Side-chain changes in a minibinder against an Xre/MbcA/ParS-like antitoxin

The surface that the binder covers is a patchwork of helices and loops, with aromatic and aliphatic side chains lying among several acidic residues and an arginine. It belongs to the antitoxin Xre/MbcA/ParS-like toxin-binding domain-containing protein. The binder, 84 residues long, meets it with its fourth helix. Every structure and outcome here is a computational prediction, and none comes from an assay.

Target sequence: MAIANKIEQAEVAGPRRVADLLGGVRLLHHRIDTPLDAHDLIIGGMPTGALNHLIDRLLTVRAASGFEKALGMSLRTRQRRRDTPAKPLNAEQGGRVWKFAEVLARAIDVFGSQSEAEQWLVRPAMGLDQRAPIDLLASPTGAEVVEDFLTRIEYGAYT

Starting binder, the first running best: MSEALASSASQLLNEVGVSPEDTEKVLENAVAFIGSDASDEEADKYLDQIRALVESKLDEKQKDKLQDYIDIFKAQRHKELKAR

Backbone model:
């Protein structure tokens, strides 16, 4: 079926895999099975505990110069708020965190490990005009470029 | 491995002075590794051998281009392993 093949080829991380990187239902206070569930989470306010869970489990990418820009927030400011009751992320912040986690989950699926995925995120690529994927995550358009690049990598330089 | 990917990889190897014979062997081994039961460790050793063959001949842009091909190789191998 052409529609089924197109959906399979247009690789997107399943919302459940993204939610797992963010600590699952326990930390999100939402069961995330569909993109609409992710939308409701983001609009309703992603808990900062989910963000902390993600960041604390990153291996190498949090040291990249583009990482804070991709998330749209300072890690130093986040660290200072860990000991106080934290307000949920606003919709823009939550959307950026979700998109980062989505790209990471997709890269883990493509490369087979989080270590490989994080190394790829920070490494300049000729397919991205010598830019690192993490630097492109600062905008929605850049994120689309990164996701298209992952699809080309998985399917062997699809055009 | 797509014909376009194989052609692009061959062109890079030729540009840096790898013989046509060595280029053919590299591409044949890559195809065999993608379809094989080799471990991740064995695949990494194969990729290290390719890198060692050409690393001293590459400028920084060419090193980045080689890494793109290595990323594609790893992704294609992982995809084939998942499909089994």
């Amino acid at each position: 079926m052409a529609i089924a093949n197109k959906i399979e080829q247009a690789e997107v991380a399943g919302p459940r895999r993204v939610a797992d990187l963010l600590g699952g239902v326990r930390l999100l206070h939402h069961r995330i099975d569909t993109p609409l569930d992710a939308h409701d989470l983001i609009i309703g306010g992603m808990p900062t505990g989910a963000l902390n869970h993600l960041i604390d489990r990153l291996l190498t990418v949090r040291a990249a110069s583009g990482f804070e820009k991709a998330l749209g927030m300072s890690l130093r400011t986040r660290q200072r708020r860990r000991d106080t009751p934290a307000k949920p992320l606003n919709a823009e912040q939550g959307g950026r965190v979700w998109k980062f986690a989505e790209v990471l989950a997709r890269a883990i699926d493509v490369f087979g490990s989080q270590s490989e995925a994080e190394q790829w995120l920070v490494r300049p690529a000729m397919g991205l005009d010598q830019r690192a994927p993490i630097d492109l995550l600062a905008s929605p358009t850049g994120a689309e470029v990164v996701e298209d690049f992952l699809t080309r990598i998985e399917y062997g330089a699809y055009t | 491995m797509s014909e376009a990917l194989a052609s692009s990889a061959s062109q890079l190897l030729n540009e840096v002075g790898v013989s046509p014979e060595d280029t053919e062997k590299v591409l044949e081994n890559a195809v065999a590794f993608i379809g094989s039961d080799a471990s991740d460790e064995e695949a990494d050793k194969y990729l290290d051998q390719i890198r060692a063959l050409v690393e001293s001949k590459l400028d920084e842009k060419q090193k980045d281009k080689l890494q793109d091909y290595i990323d594609i190789f790893k992704a294609q191998r992982h995809k084939e392993l998942k499909a089994r």

Q: Binder D71, in helix 4, rests against target F111 and forms a salt bridge with target R123. How does D71→Y fare?

A: It ranks worse than the start. Tyrosine touches target F111, W120 and R123, but the salt bridge is gone, as are the contacts of binder D64 with target M126 and binder A75 with target I153. The ring apparently cannot make up for the missing charge.

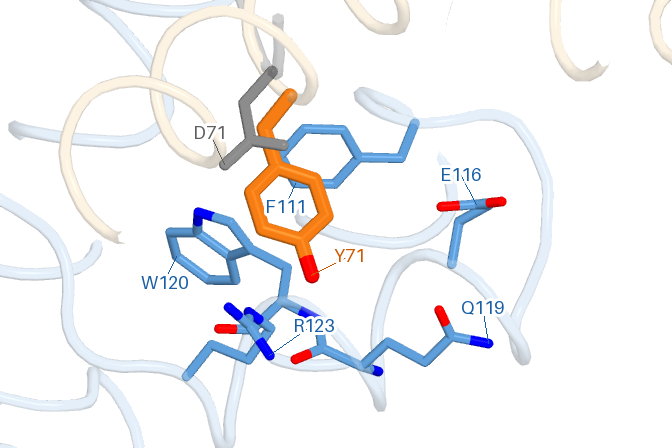
D71→Y near target F111, W120 and R123, with the old side chain gray, the new one orange and target residues blue. Only one of the repeated predictions is pictured each time, with dashes for its possible hydrogen bonds; the text follows the consensus of the predictions, so the two can differ.

Q: Binder D40, in helix 3, has no lasting contact with the target. What follows from D40→K?

A: The ranking is about the same, so aspartate stays. Lysine only grazes target E116, probably too lightly to matter, and binder D68 gains packing and a hydrogen bond with target Y158 without evident benefit.

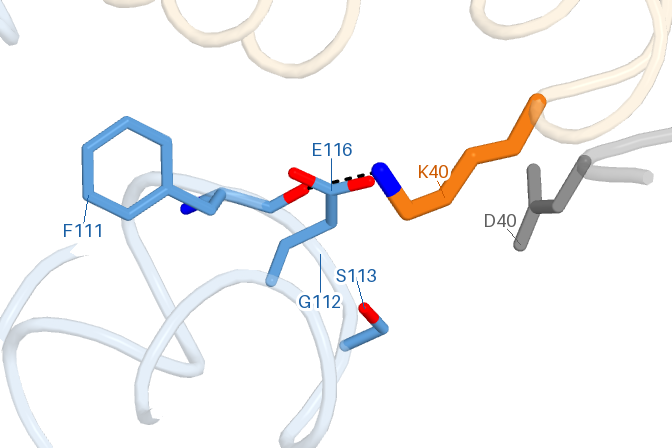
D40→K near target S113 and E116, with the old binder laid onto the new pose.

Q: Leucine resembles aspartate in shape but is nonpolar. What does D71→L do at the position facing target F111 and R123?

A: By the model, this design is far less likely to bind. Leucine touches only target W120. Binder D64 and D68 both stop packing against target M126, and D68 loses its hydrogen bond to the target G127 backbone. Removing the salt bridge seems to loosen the neighboring stretch of helix too.

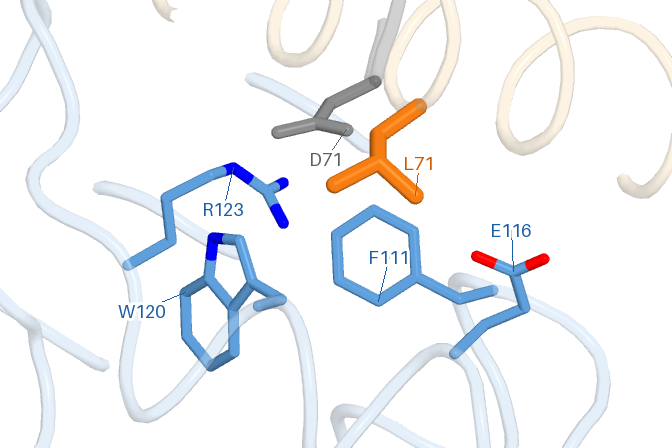
D71→L beside target F111, W120 and R123.

Q: Binder K74, in helix 4, lies against target E116 and forms a salt bridge with it. Where does K74→N rank?

A: It ranks far worse than the running best. The binder can no longer be placed reliably on the target, so no new contacts can be described. Asparagine is short and neutral, and presumably cannot replace the charge pair.

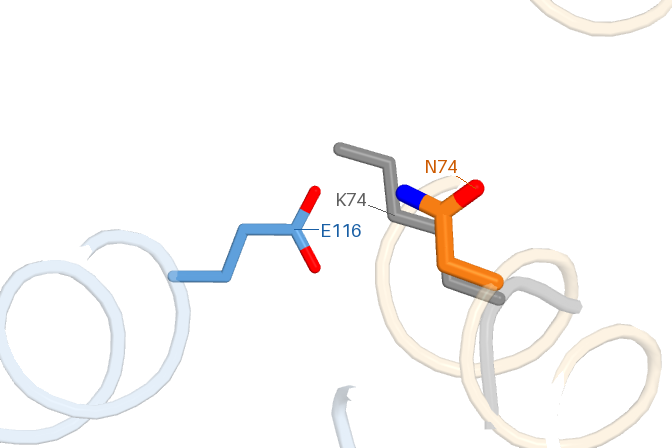
K74→N with target E116.

Q: Binder S8, in helix 1, has no regular partner on the target. What happens with S8→F?

A: The design ranks worse. Phenylalanine reaches target G156 and A157, while binder K61 loses touch with target Q130. A bulky ring here may nudge the binder out of its preferred position.

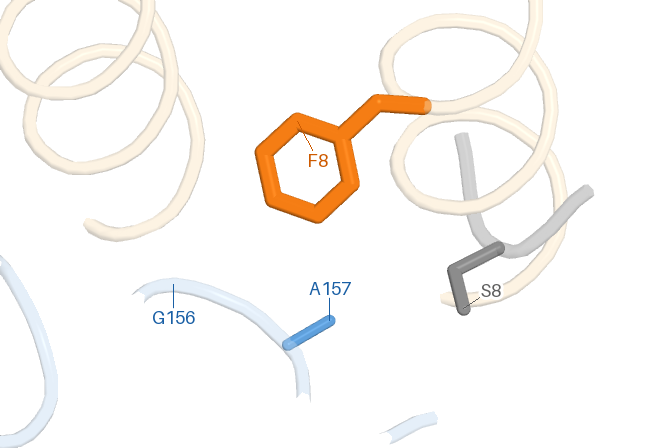
S8→F near target G156 and A157, with the old binder laid onto the new pose.

Q: Binder D64, in helix 4, sits against M126 in a target loop. How does D64→M compare?

A: It ranks better and becomes the running best. Methionine keeps the contact with target M126 and adds P124, A125 and Q130. This largely nonpolar loop probably suits a flexible hydrophobic chain better than a carboxylate, which is costly to withdraw from water.

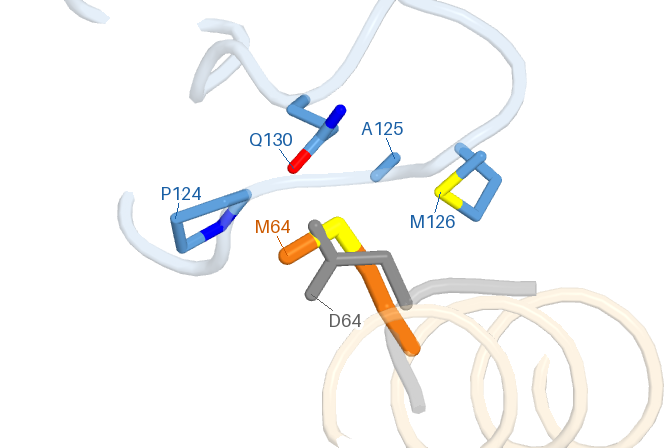
D64→M beside target P124, A125, M126 and Q130.

Q: Binder M64 now spans target P124, A125, M126 and Q130. What is the effect of M64→I?

A: The two designs rank about level, and methionine is kept. Isoleucine holds target P124, A125 and M126 but misses Q130, and binder K61 shifts from target Q130 to M126. Covering the three nonpolar residues appears to be enough.

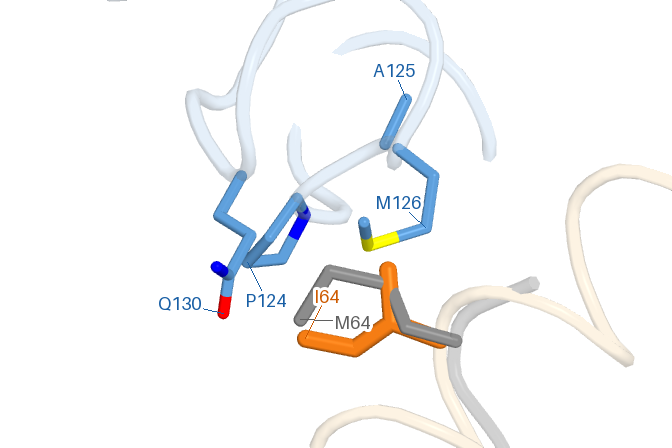
M64→I beside target P124, A125, M126 and Q130.

Q: With M64 in place, binder D71 still touches target F111 and pairs with R123. What comes of D71→R?

A: The result ranks far worse. The new arginine meets target W120 and brings a positive charge close to target R123. Binder M64 loses target A125, binder A75 loses target I153, and binder K61 moves from target Q130 to M126. Repulsion probably contributes, though what all three replacements for D71 share is the loss of its negative charge.

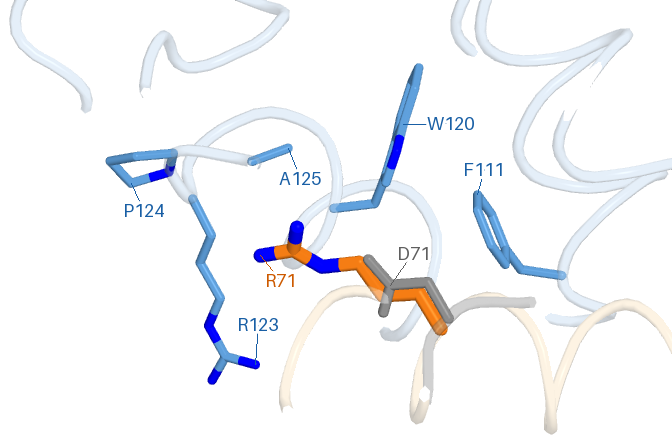
D71→R among target F111, W120 and R123.

Q: M64→F puts an aromatic ring where binder methionine touches target P124, A125, M126 and Q130. How does it rank?

A: It ranks worse than the running best. Phenylalanine retains three of those partners but loses target A125, which both methionine and isoleucine reach. Shape seems to count alongside hydrophobicity, and a rigid ring may follow this loop less closely.

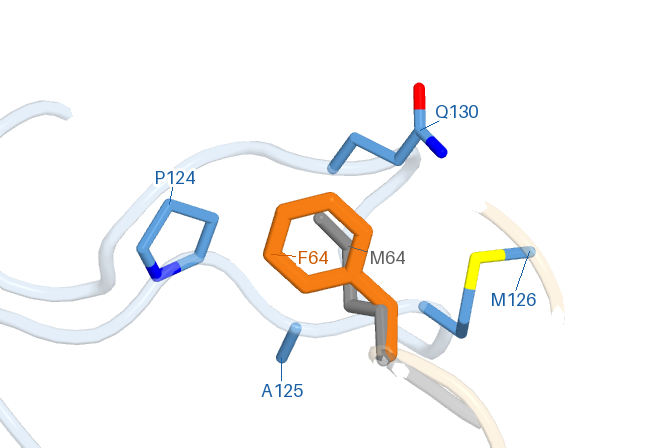
M64→F beside target P124, A125, M126 and Q130.

Q: Binder L58 lies in a loop and makes no sustained contact with the target. What does L58→M do?

A: The design is more likely to bind, by the model, and M58 joins M64 in the running best. Methionine does not engage the target either, so contacts do not explain the gain. An effect on the binder's own packing is possible.

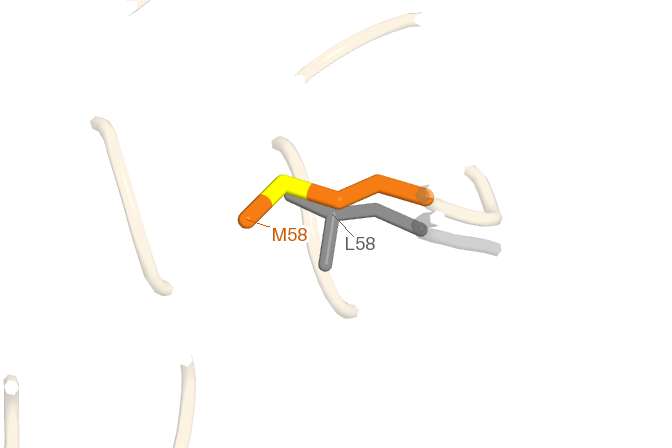
L58→M, with no target residue close enough to draw.

Q: In the running best, Y69 of binder helix 4 leans on target Y158. How does Y69→I fare?

A: It ranks about the same, and tyrosine stays. Isoleucine has no consistent target partner, binder A75 loses target F111, and binder Q76 loses a hydrogen bond to the target I153 backbone. These contacts seem to carry little weight.

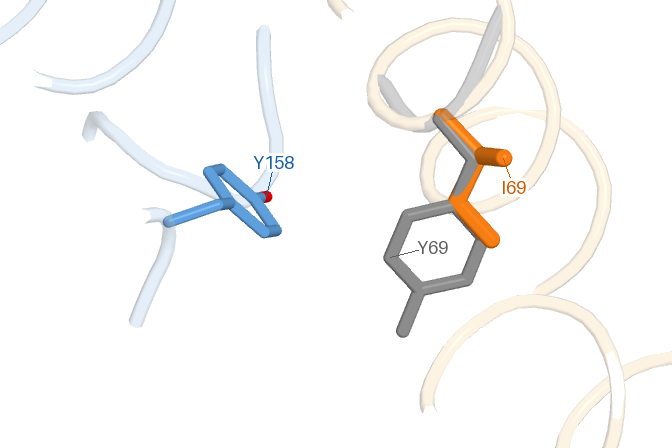
Y69→I with target Y158.

Q: Binder A4, in helix 1, just brushes target T159. Where does A4→V leave the design?

A: Its rank is essentially unchanged, so alanine is retained. Valine rests against target Y158, but one small hydrophobic contact away from the main helix apparently adds little.

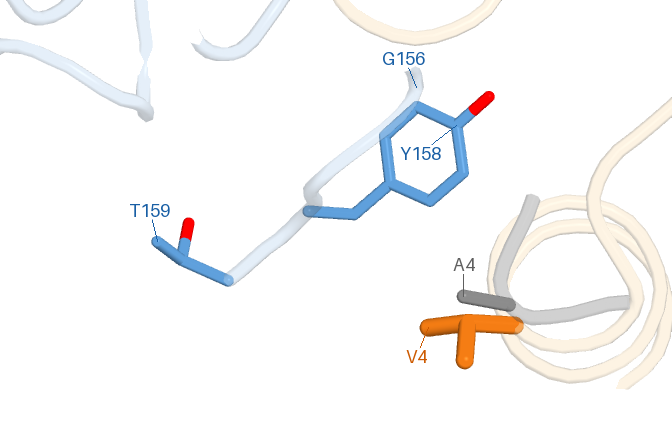
A4→V near target G156, Y158 and T159.

Q: Binder Q67, in helix 4, lies alongside target R123. What results from Q67→D?

A: The design ranks about even with the running best and is not carried forward. Aspartate keeps the contact and adds a salt bridge with target R123, while binder A75 loses target F111. Since that arginine already pairs with binder D71, a second acid may offer little more.

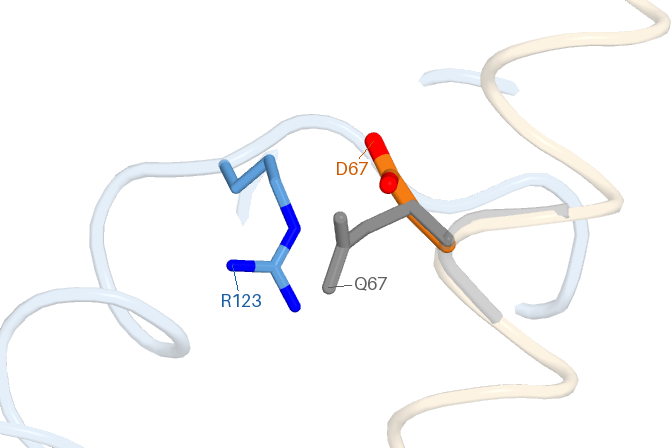
Q67→D with target R123.

Q: Binder F33, in helix 2, has no stable contact with the target. How does F33→Y compare?

A: It ranks better, and the running best now carries Y33, M58 and M64. Tyrosine itself finds no regular target partner. Elsewhere, binder K65 gains target Y158, binder I72 gains target G156, and binder D44 is no longer close to the like-charged target E116. Binder A75 loses target F111, and binder Q76 loses its hydrogen bond to the target I153 backbone. The added hydroxyl may act indirectly, by altering how the helices sit.

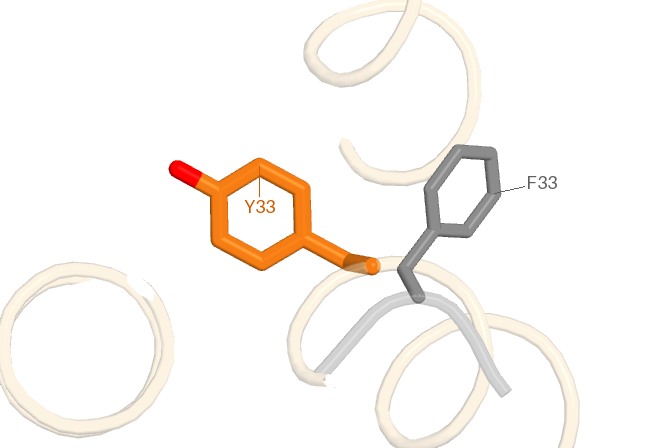
F33→Y, with no target residue near enough to show.

Q: Binder D40 still lacks a lasting target contact. What does D40→K do in this running best?

A: The ranking hardly moves, and aspartate remains. This time lysine lies against target E116 and forms a salt bridge. That glutamate already has binder K74 as a partner, which may be why lysine here brings no clear gain in either setting.

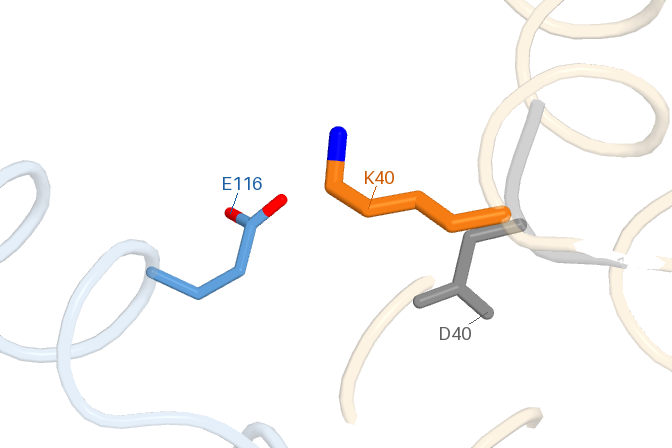
D40→K with target E116.

Q: Binder D68, in helix 4, touches target A125, M126 and Y158, and hydrogen bonds to Y158 and the backbone of M126 and G127. What happens with D68→Y?

A: By the model, the design is about as likely to bind, and aspartate is kept. Tyrosine instead meets target F149 and I153 and hydrogen bonds to the target A157 backbone. Binder L5 and S8 gain target Y158 as binder K65 loses it, binder M64 loses target A125 and Q130, and binder D44 again nears target E116. Gains and losses appear to cancel.

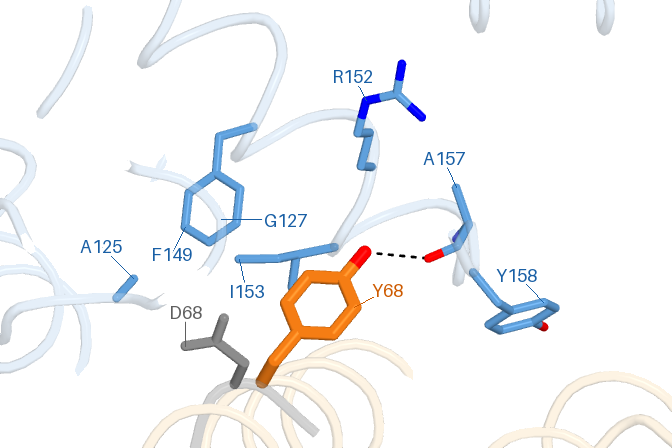
D68→Y among target A125, G127, F149, I153, A157 and Y158.

The best design overall is F33→Y + L58→M + D64→M. It ranks far better than the start, and its interface is predicted with confidence.

Final binder: MSEALASSASQLLNEVGVSPEDTEKVLENAVAYIGSDASDEEADKYLDQIRALVESKMDEKQKMKLQDYIDIFKAQRHKELKAR

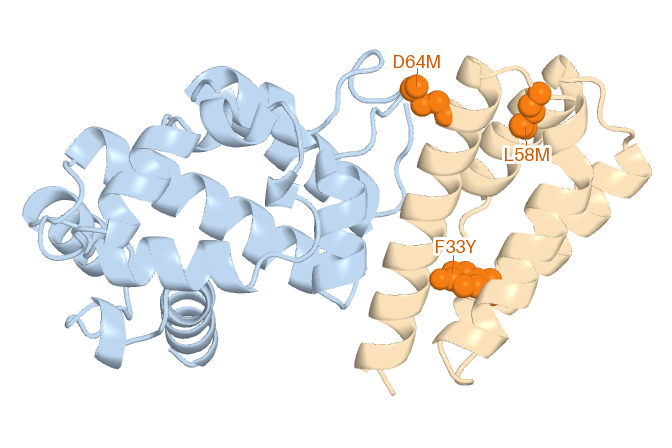
The final complex, with the target pale blue, the binder pale orange and the side chains that differ from the start as orange spheres.

The predictions favor a binder whose fourth helix carries the interface, with an acid at position 71 for target R123 and a long, positive side chain at 74 for target E116. Binder position 64 does best with methionine or isoleucine against target P124, A125 and M126. Binder position 68 accepts either aspartate, bonding to that loop's backbone, or tyrosine, reaching target F149 and I153. Further along, binder I72 and A75 cover target I153, binder H78 meets target F111, and binder K82 pairs with target D109, although no change tests these four. Outside the interface, the predictions prefer binder M58 and Y33, for uncertain reasons.

They give no clear reward for second salt bridges to target R123 or E116, or for a small extra contact with target Y158. What they disfavor is phenylalanine at binder position 8 or in place of M64 and, above all, giving up the charge of binder D71 or K74.